The binder covers a surface of a GyrI-like domain-containing protein from Methanomassiliicoccales that is formed by a helical stretch, the loop that follows it, aromatic side chains from nearby strands and a second, largely polar loop. The binder is an 87-residue helical miniprotein that starts out meeting this surface with helices 2, 3 and 4. The structures and binding effects described here may be reasonable, but all are computed and none is measured.

Target sequence: MTSIEIVNTKETPAIAIREKVKVAEIPAVMGRMYGELFPHLGKDVRCIGPPFALYHSWEGEVMDMEVGFPIAGKGIETGNVKTIMLPAVRAAVATHLGPYDRLTDTYNLMMEWMKANGHTPAAFMWEEYLNNPQEVPPDKLMTRLYWPIL

Starting binder: MTLKEAIEAIKKEPKLSEKKKKEMVKYLEALEDFAEDNDDAEAILSSINFMVEYIEYELRKAGLEELLKDVKEGLRELSREVRRRFS

Predicted complex (target, then binder):
């Protein structure tokens, strides 16, 4: 059973790449985007949490998607790789347990919950990928969803 | 097959363009460095998954199912090494 909570997130530095991506190509393009980020992570720009994808818009077949890693240390700016701040916001948070192609079920549940509780969702949201489908069965795959509330 | 052996197989694959070989090798070697240089097991394991997605797309598009199998085995072996390090 999916549990939805309101949390106050902390402003967190991240390195990220932002691209407009066709929905059908998201898995391959995300892999490339993370591949471009890997060389910039190490002891000086240290990854401190799971990879994320932030969706600035998701209408139609093209998504405005920003992927990255939260970091400690001094960020960088080089080419398409930027330092951004994951925001400090009030957010509805849920953990999706299951395959990625069922994420819409959890999004719909979060939207219904926010409506029932008098919350208005923001125009952006992000996902954190907590484990690996190569290592767990589909029913144990975990994706944490953050949907800011206005 | 280890990921290093899979990278060598990519370098030798005549059906891949030199541009695509260089791209794949770059990302896989950077993933190895990321896995070695970082202490967040969940981040590393999740990143391996996204690399599998990229490799799967590119190698299936090229009709290279046997190479794909070898590269996936190399990535799976990397995952096991990460788990041993953080167990």
């Amino acid at each position: 059973m999916t549990s939805i909570e309101i949390v106050n997130t902390k402003e967190t530095p991240a390195i990220a790449i932002r691209e407009k991506v066709k929905v059908a190509e998201i898995p391959a393009v995300m892999g490339r985007m993370y591949g471009e980020l890997f060389p910039h992570l190490g002891k000086d720009v240290r990854c401190i949490g799971p990879p994320f994808a932030l969706y600035h818009s998701w209408e139609g077949e093209v998504m405005d998607m920003e992927v990255g890693f939260p970091i400690a240390g001094k960020g960088i700016e080089t080419g398409n790789v930027k330092t951004i701040m994951l925001p400090a916001v009030r957010a509805a948070v849920a953990t999706h347990l299951g395959p990625y192609d069922r994420l819409t079920d959890t999004y719909n549940l979060m939207m219904e919950w926010m409506k029932a509780n008098g919350h208005t969702p923001a125009a952006f949201m992000w996902e954190e990928y907590l484990n690996n489908p190569q290592e767990v069965p589909p029913d144990k795959l975990m994706t944490r969803l953050y949907w800011p509330i206005l | 097959m280890t990921l290093k052996e899979a990278i060598e197989a990519i370098k030798k694959e005549p059906k891949l363009s030199e541009k695509k070989k260089k791209e794949m090798v770059k990302y896989l070697e950077a993933l190895e460095d990321f896995a070695e240089d970082n202490d967040d097991a969940e981040a590393i394991l999740s990143s391996i998954n996204f690399m599998v997605e990229y490799i799967e797309y590119e190698l299936r598009k090229a009709g290279l199912e046997e190479l794909l199998k070898d590269v996936k085995e190399g990535l799976r072996e990397l995952s096991r090494e990460v788990r041993r390090r953080f167990s």

Each mutant is made from the parent, the best design up to that point, and compared with it.

## Mutant 1: N49E/E53Y

N49E/E53Y is expected to help. Binder Y53 keeps the old glutamate's contact with target P27 and also reaches target Y100, while binder E49 stays against target P133 but leaves N132. The larger aromatic surface may explain the gain, though neither substitution is tested alone. Both carry forward.

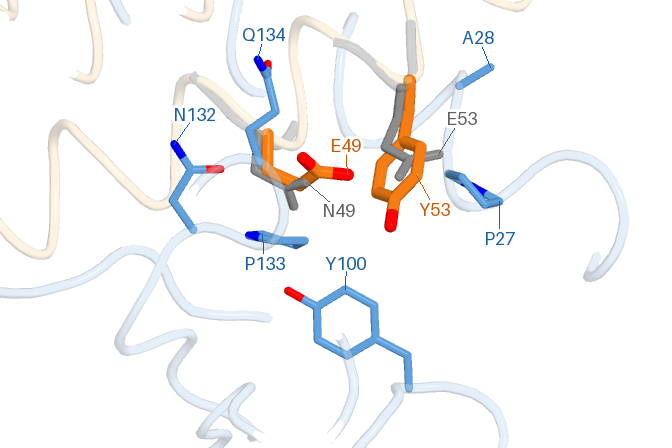
N49E/E53Y, with old side chains in gray, new ones in orange and target residues, including P27, Y100 and P133, in blue. These views use one predicted model apiece and draw its polar contacts as dashes; some don't hold up in repeat predictions, and the text doesn't count them.

## Mutant 2: Y53D/L75N

Y53D/L75N is expected to hurt badly, so the parent stays. Binder D53 still meets target P27 but no longer Y100, and binder V52 comes off target Q134. Binder position 75 only grazes Q134 with either side chain, so any cost of making it polar may lie within the binder's own fold.

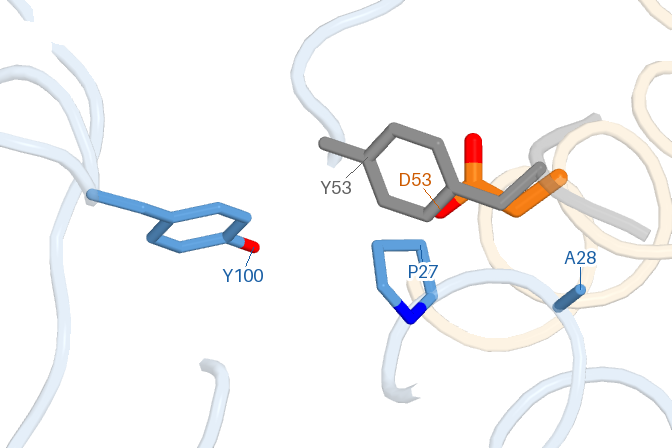
Y53D beside target P27, A28 and Y100.

## Mutant 3: S79A/R83L

Together, S79A/R83L are expected to hurt considerably. Both new side chains lie against target E135, but alanine cannot make the serine's hydrogen bond to target N132, and leucine gives up the arginine's salt bridge with E135. Nonpolar contact seems a poor exchange here, and the pair is dropped.

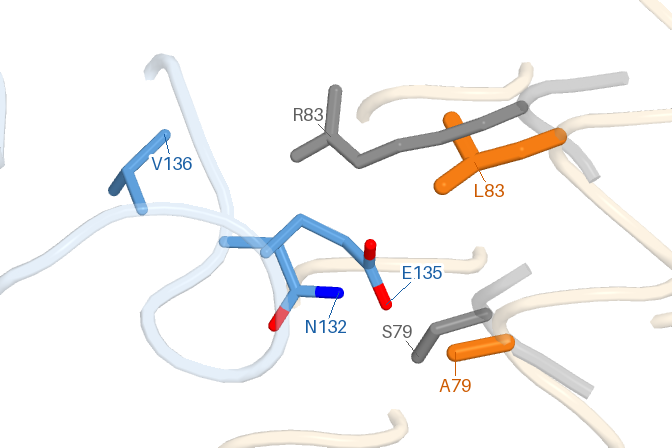
S79A/R83L with target N132, E135 and V136.

## Mutant 4: E42V/S47G

E42V/S47G is expected to help and becomes the new parent. Binder V42, like the glutamate, only skims the target, and binder G47 has less contact with target F38 than the serine had. Their neighbors rearrange: binder L45 trades a backbone hydrogen bond to target N132 for packing against Q134 and E135, and binder S46 leaves target Y129 and bonds to N132. Smaller side chains may let helix 3 settle differently, but the credit cannot be divided.

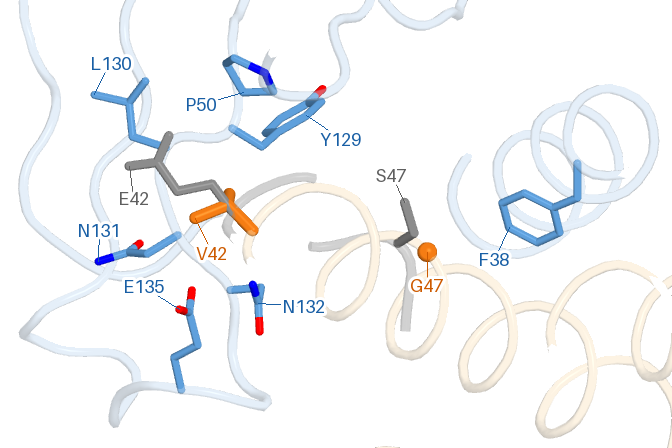
E42V/S47G with target F38, P50 and Y129 through N132.

## Mutant 5: V42T/S46Q

The pair V42T/S46Q is expected to hurt and is not kept. Binder T42 rests on target L130, and binder Q46 reaches target Y129 while staying on P51. However, the serine's hydrogen bond to target N132 disappears, and binder L45 and I48 both leave target Q134, losses that may outweigh the new packing.

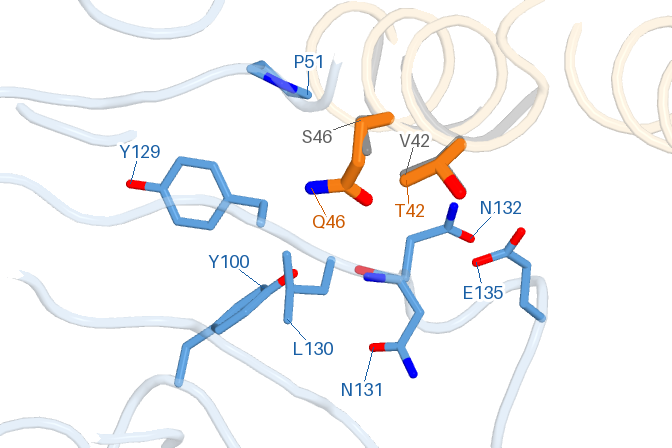
V42T/S46Q with target P51, Y129, L130 and N132.

## Mutant 6: A30I/E49F

A30I/E49F is expected to hurt severely, and the complex cannot be modelled with confidence. In the parent, which is retained, binder A30 fits against target F38 and P39, and binder E49 lies on target P133 and hydrogen-bonds to Q134. Isoleucine may crowd the first site and phenylalanine cannot make that bond, but no reliable structure supports either explanation.

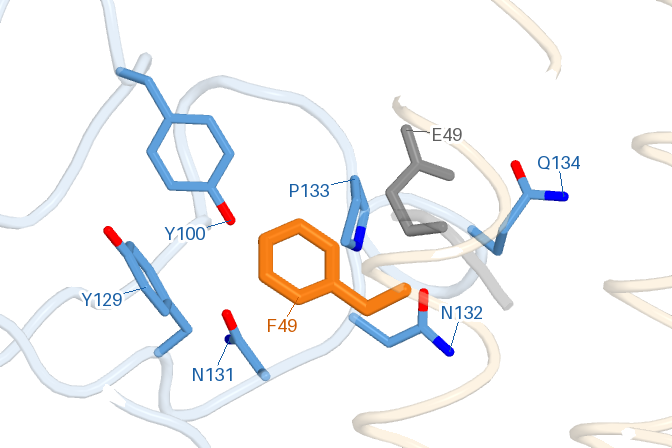
E49F with target N132, P133 and Q134.

## Mutant 7: V42L/S79A

Combining V42L/S79A is expected to hurt, leaving the parent unchanged. Binder L42 sits more fully against target P50, L130 and N131, but A79 loses the serine's hydrogen bond, which in this parent goes to target Q134. Binder L45 also leaves Q134, and binder S46 loses its bond to target N132. A looser hold on this polar loop is a plausible cause.

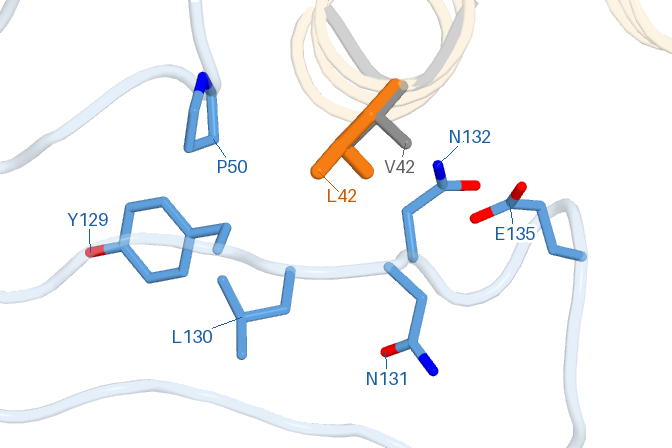
V42L with target P50, L130 and N131.

## Mutant 8: Y27G/Y53D

Y27G/Y53D is expected to help, and both substitutions join the parent. Binder Y27 lay across target R32, G35 and E36, hydrogen-bonding to E36, whereas glycine just brushes G35 and F38. Binder D53 scarcely reaches target P27, and helix 3 loses some contact with target N132 and Q134. In return, binder K26 meets target P39, and binder D37 meets target G42 and K43.

Removing the bulky ring may let helix 2 lie closer along the target helix. Y53D also appears in mutant 2, so its partner substitution or the parent evidently matters.

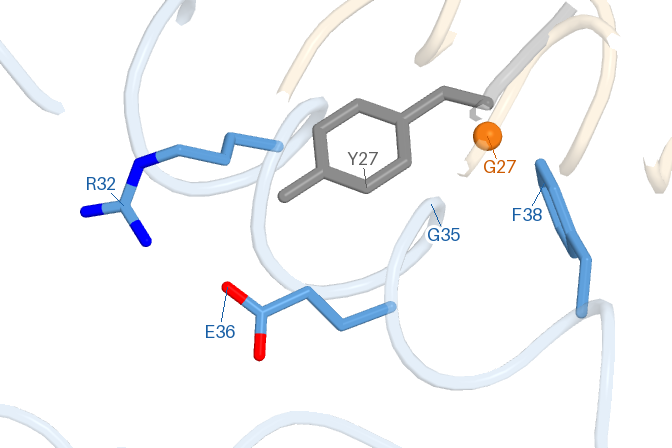
Y27G with target R32, G35, E36 and F38.

## Mutant 9: A9K/S46Q

A9K/S46Q is expected to make little difference and is not adopted. Binder position 9, in helix 1, has no lasting contact with the target either way. Binder Q46 adds packing against target Y129, N131 and N132 and bonds to the backbone of the latter two, while binder L45 leaves target E135. The added contacts bring no clear net benefit.

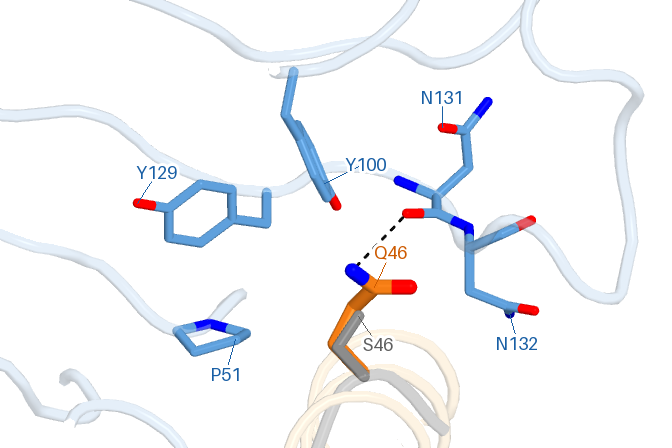
S46Q with target P51, Y129, N131 and N132.

## Mutant 10: E23R/D40M

The expected effect of E23R/D40M is about neutral, so the parent stands. Binder E23 forms a salt bridge with target R32; arginine pairs with target E36 instead, but sits near the positive charge of R32. Binder M40 adds contact with target I48 and loses the aspartate's hydrogen bond to the backbone of target G49. These exchanges may roughly cancel.

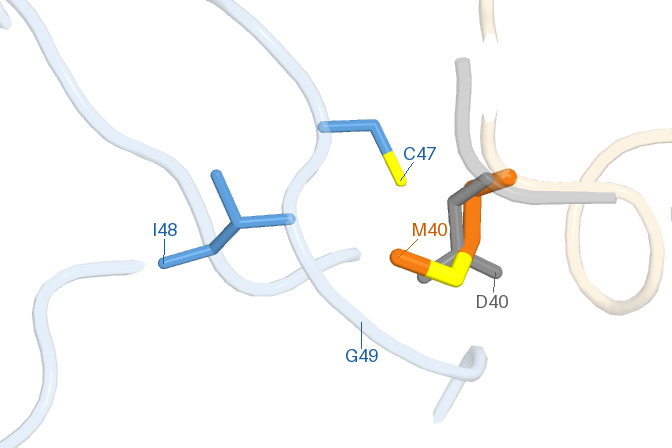
D40M beside target C47, I48 and G49.

## Mutant 11: D40M/S46Q

D40M/S46Q is expected to hurt greatly, although each substitution has appeared in a neutral pair. Binder M40 spreads over target C47, I48 and G49 without the backbone bond, and binder Q46 reaches target Y129 and hydrogen-bonds to Y100. Binder K26 and D37 lose their contacts with target P39, G42 and K43, suggesting that the two longer side chains shift helix 2. Neither is kept.

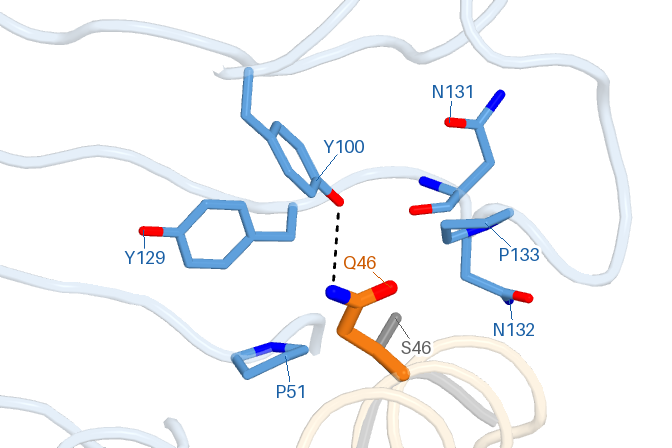
S46Q with target P51, Y100 and Y129.

## Mutant 12: E23R/S46Q

Pairing E23R/S46Q is expected to hurt, and the parent is retained. Binder R23 again bridges to target E36 close to the like-charged R32, and binder Q46 bonds to the backbone of target N131 and N132. Meanwhile binder D37 leaves target G42 and K43, and binder N38 no longer packs against target C47. Poorer seating at the end of helix 2 may contribute.

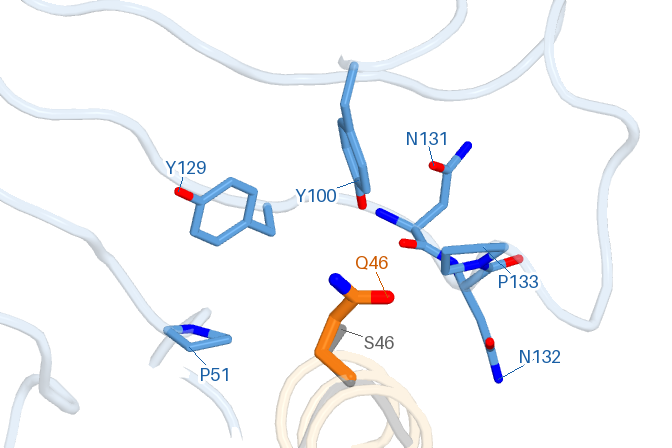
S46Q with target Y129, N131 and N132.

## Mutant 13: A41K/S79A

A41K/S79A is expected to hurt and is set aside. Binder K41 makes a salt bridge with target E135 where alanine had no steady contact, and binder A79 sits closer against target Q134. Across the interface, binder K26, F34 and D37 lose contact with target P39, C47 and G42, respectively. Gains at the polar loop may come at the expense of helix 2.

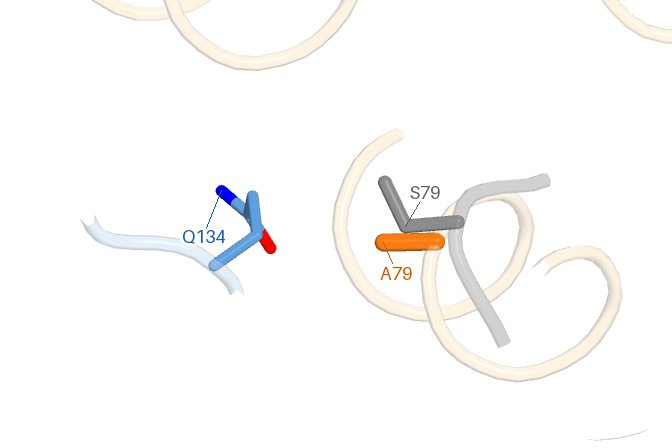
S79A beside target Q134.

## Mutant 14: S46Q/S79A

S46Q/S79A is expected to hurt a great deal, so neither substitution is kept. Binder position 79 only grazes target Q134 before and after. Binder Q46 adds packing against target Y129 and N132 and hydrogen-bonds to Y100, while binder K26 and D37 leave target P39, G42 and K43. The resemblance to mutant 11 suggests that this arrangement of the glutamine fits poorly with a well-seated helix 2.

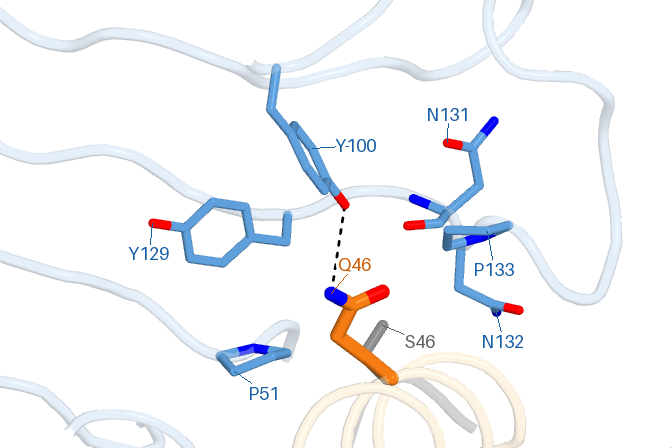
S46Q with target P51, Y100, Y129 and N132.

## Mutant 15: V42Q/F50L

The substitutions V42Q/F50L are expected to hurt sharply and yield no dependable model of the complex. In the parent, which stays, binder V42 touches target L130, and binder F50 nestles among target M30, Y34, P51 and Y129. Leucine may fill this hydrophobic site less well than a ring does, though the polar glutamine could also be responsible.

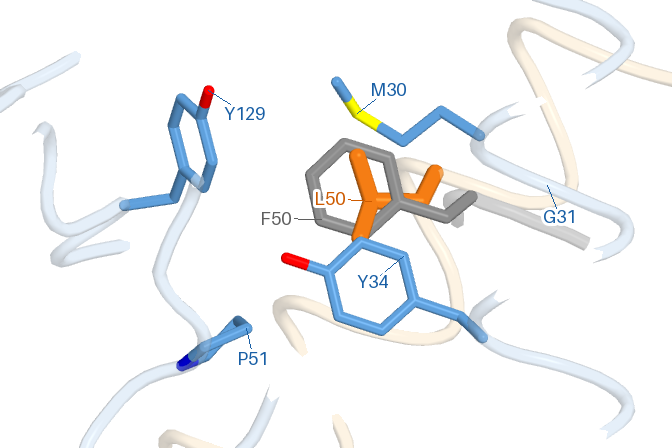
F50L with target M30, Y34, P51 and Y129.

## Mutant 16: L45H/R83Y

L45H/R83Y is expected to hurt heavily and is discarded. The parent's L45 lies against target E135, and its R83 hydrogen-bonds to target Q134. Rigid rings may suit this loop less well than flexible side chains, but the mutant's placement is too uncertain for contacts to explain the result.

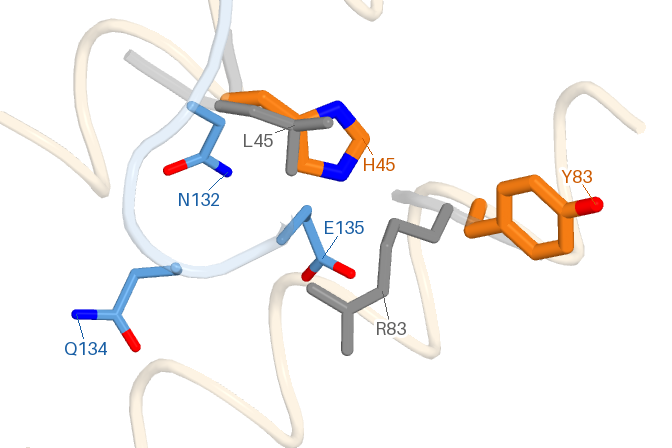
L45H/R83Y with target N132, Q134 and E135.

## The resulting design

The best design overall is mutant 8, which differs from the start by Y27G/E42V/S47G/N49E/E53D and is predicted to be a far better binder.

Final binder: MTLKEAIEAIKKEPKLSEKKKKEMVKGLEALEDFAEDNDDAVAILSGIEFMVDYIEYELRKAGLEELLKDVKEGLRELSREVRRRFS

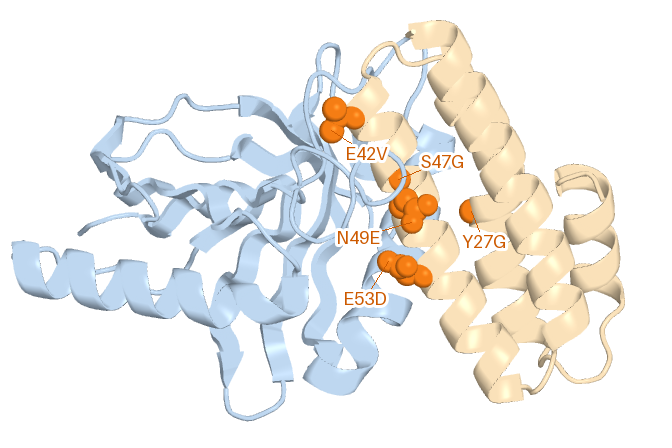
The whole final complex, with the target in pale blue, the binder in pale orange and side chains that differ from the start as orange spheres.

## What this target wants

The predictions favor a hydrophobic center. Binder A30, L31, F34 and M51 surround target F38, with binder F34 also reaching target L41, C47 and F69. An aromatic residue at binder position 50 fills the site lined by target M30, Y34, P51 and Y129, and binder Y54 and Y57 cover the target helix around A28. Of these binder positions, only 30 and 50 are varied, each in a pair that fares much worse.

Around that center, the favored binder has small side chains: glycine at 27 and 47, valine at 42 and serine at 46. These may allow a close approach, with binder K26 and D37 resting on target P39, G42 and K43. Polar residues secure the rim. Binder E23 pairs with target R32, binder N38 and D40 bond to the target backbone at L41, C47 and G49, and binder E49 and R83 bond to target Q134, next to where binder L45 packs against target E135.

The predictions disfavor the combinations that enlarge binder position 30, shrink 50 or place rings at 45, 49 and 83. Every mutant containing S79A is expected to hurt, and none containing S46Q is expected to help. Because substitutions always come in pairs, these cautions do not isolate single residues. The recurring pattern to avoid is an added contact at the target's polar loop that costs helix 2 its own.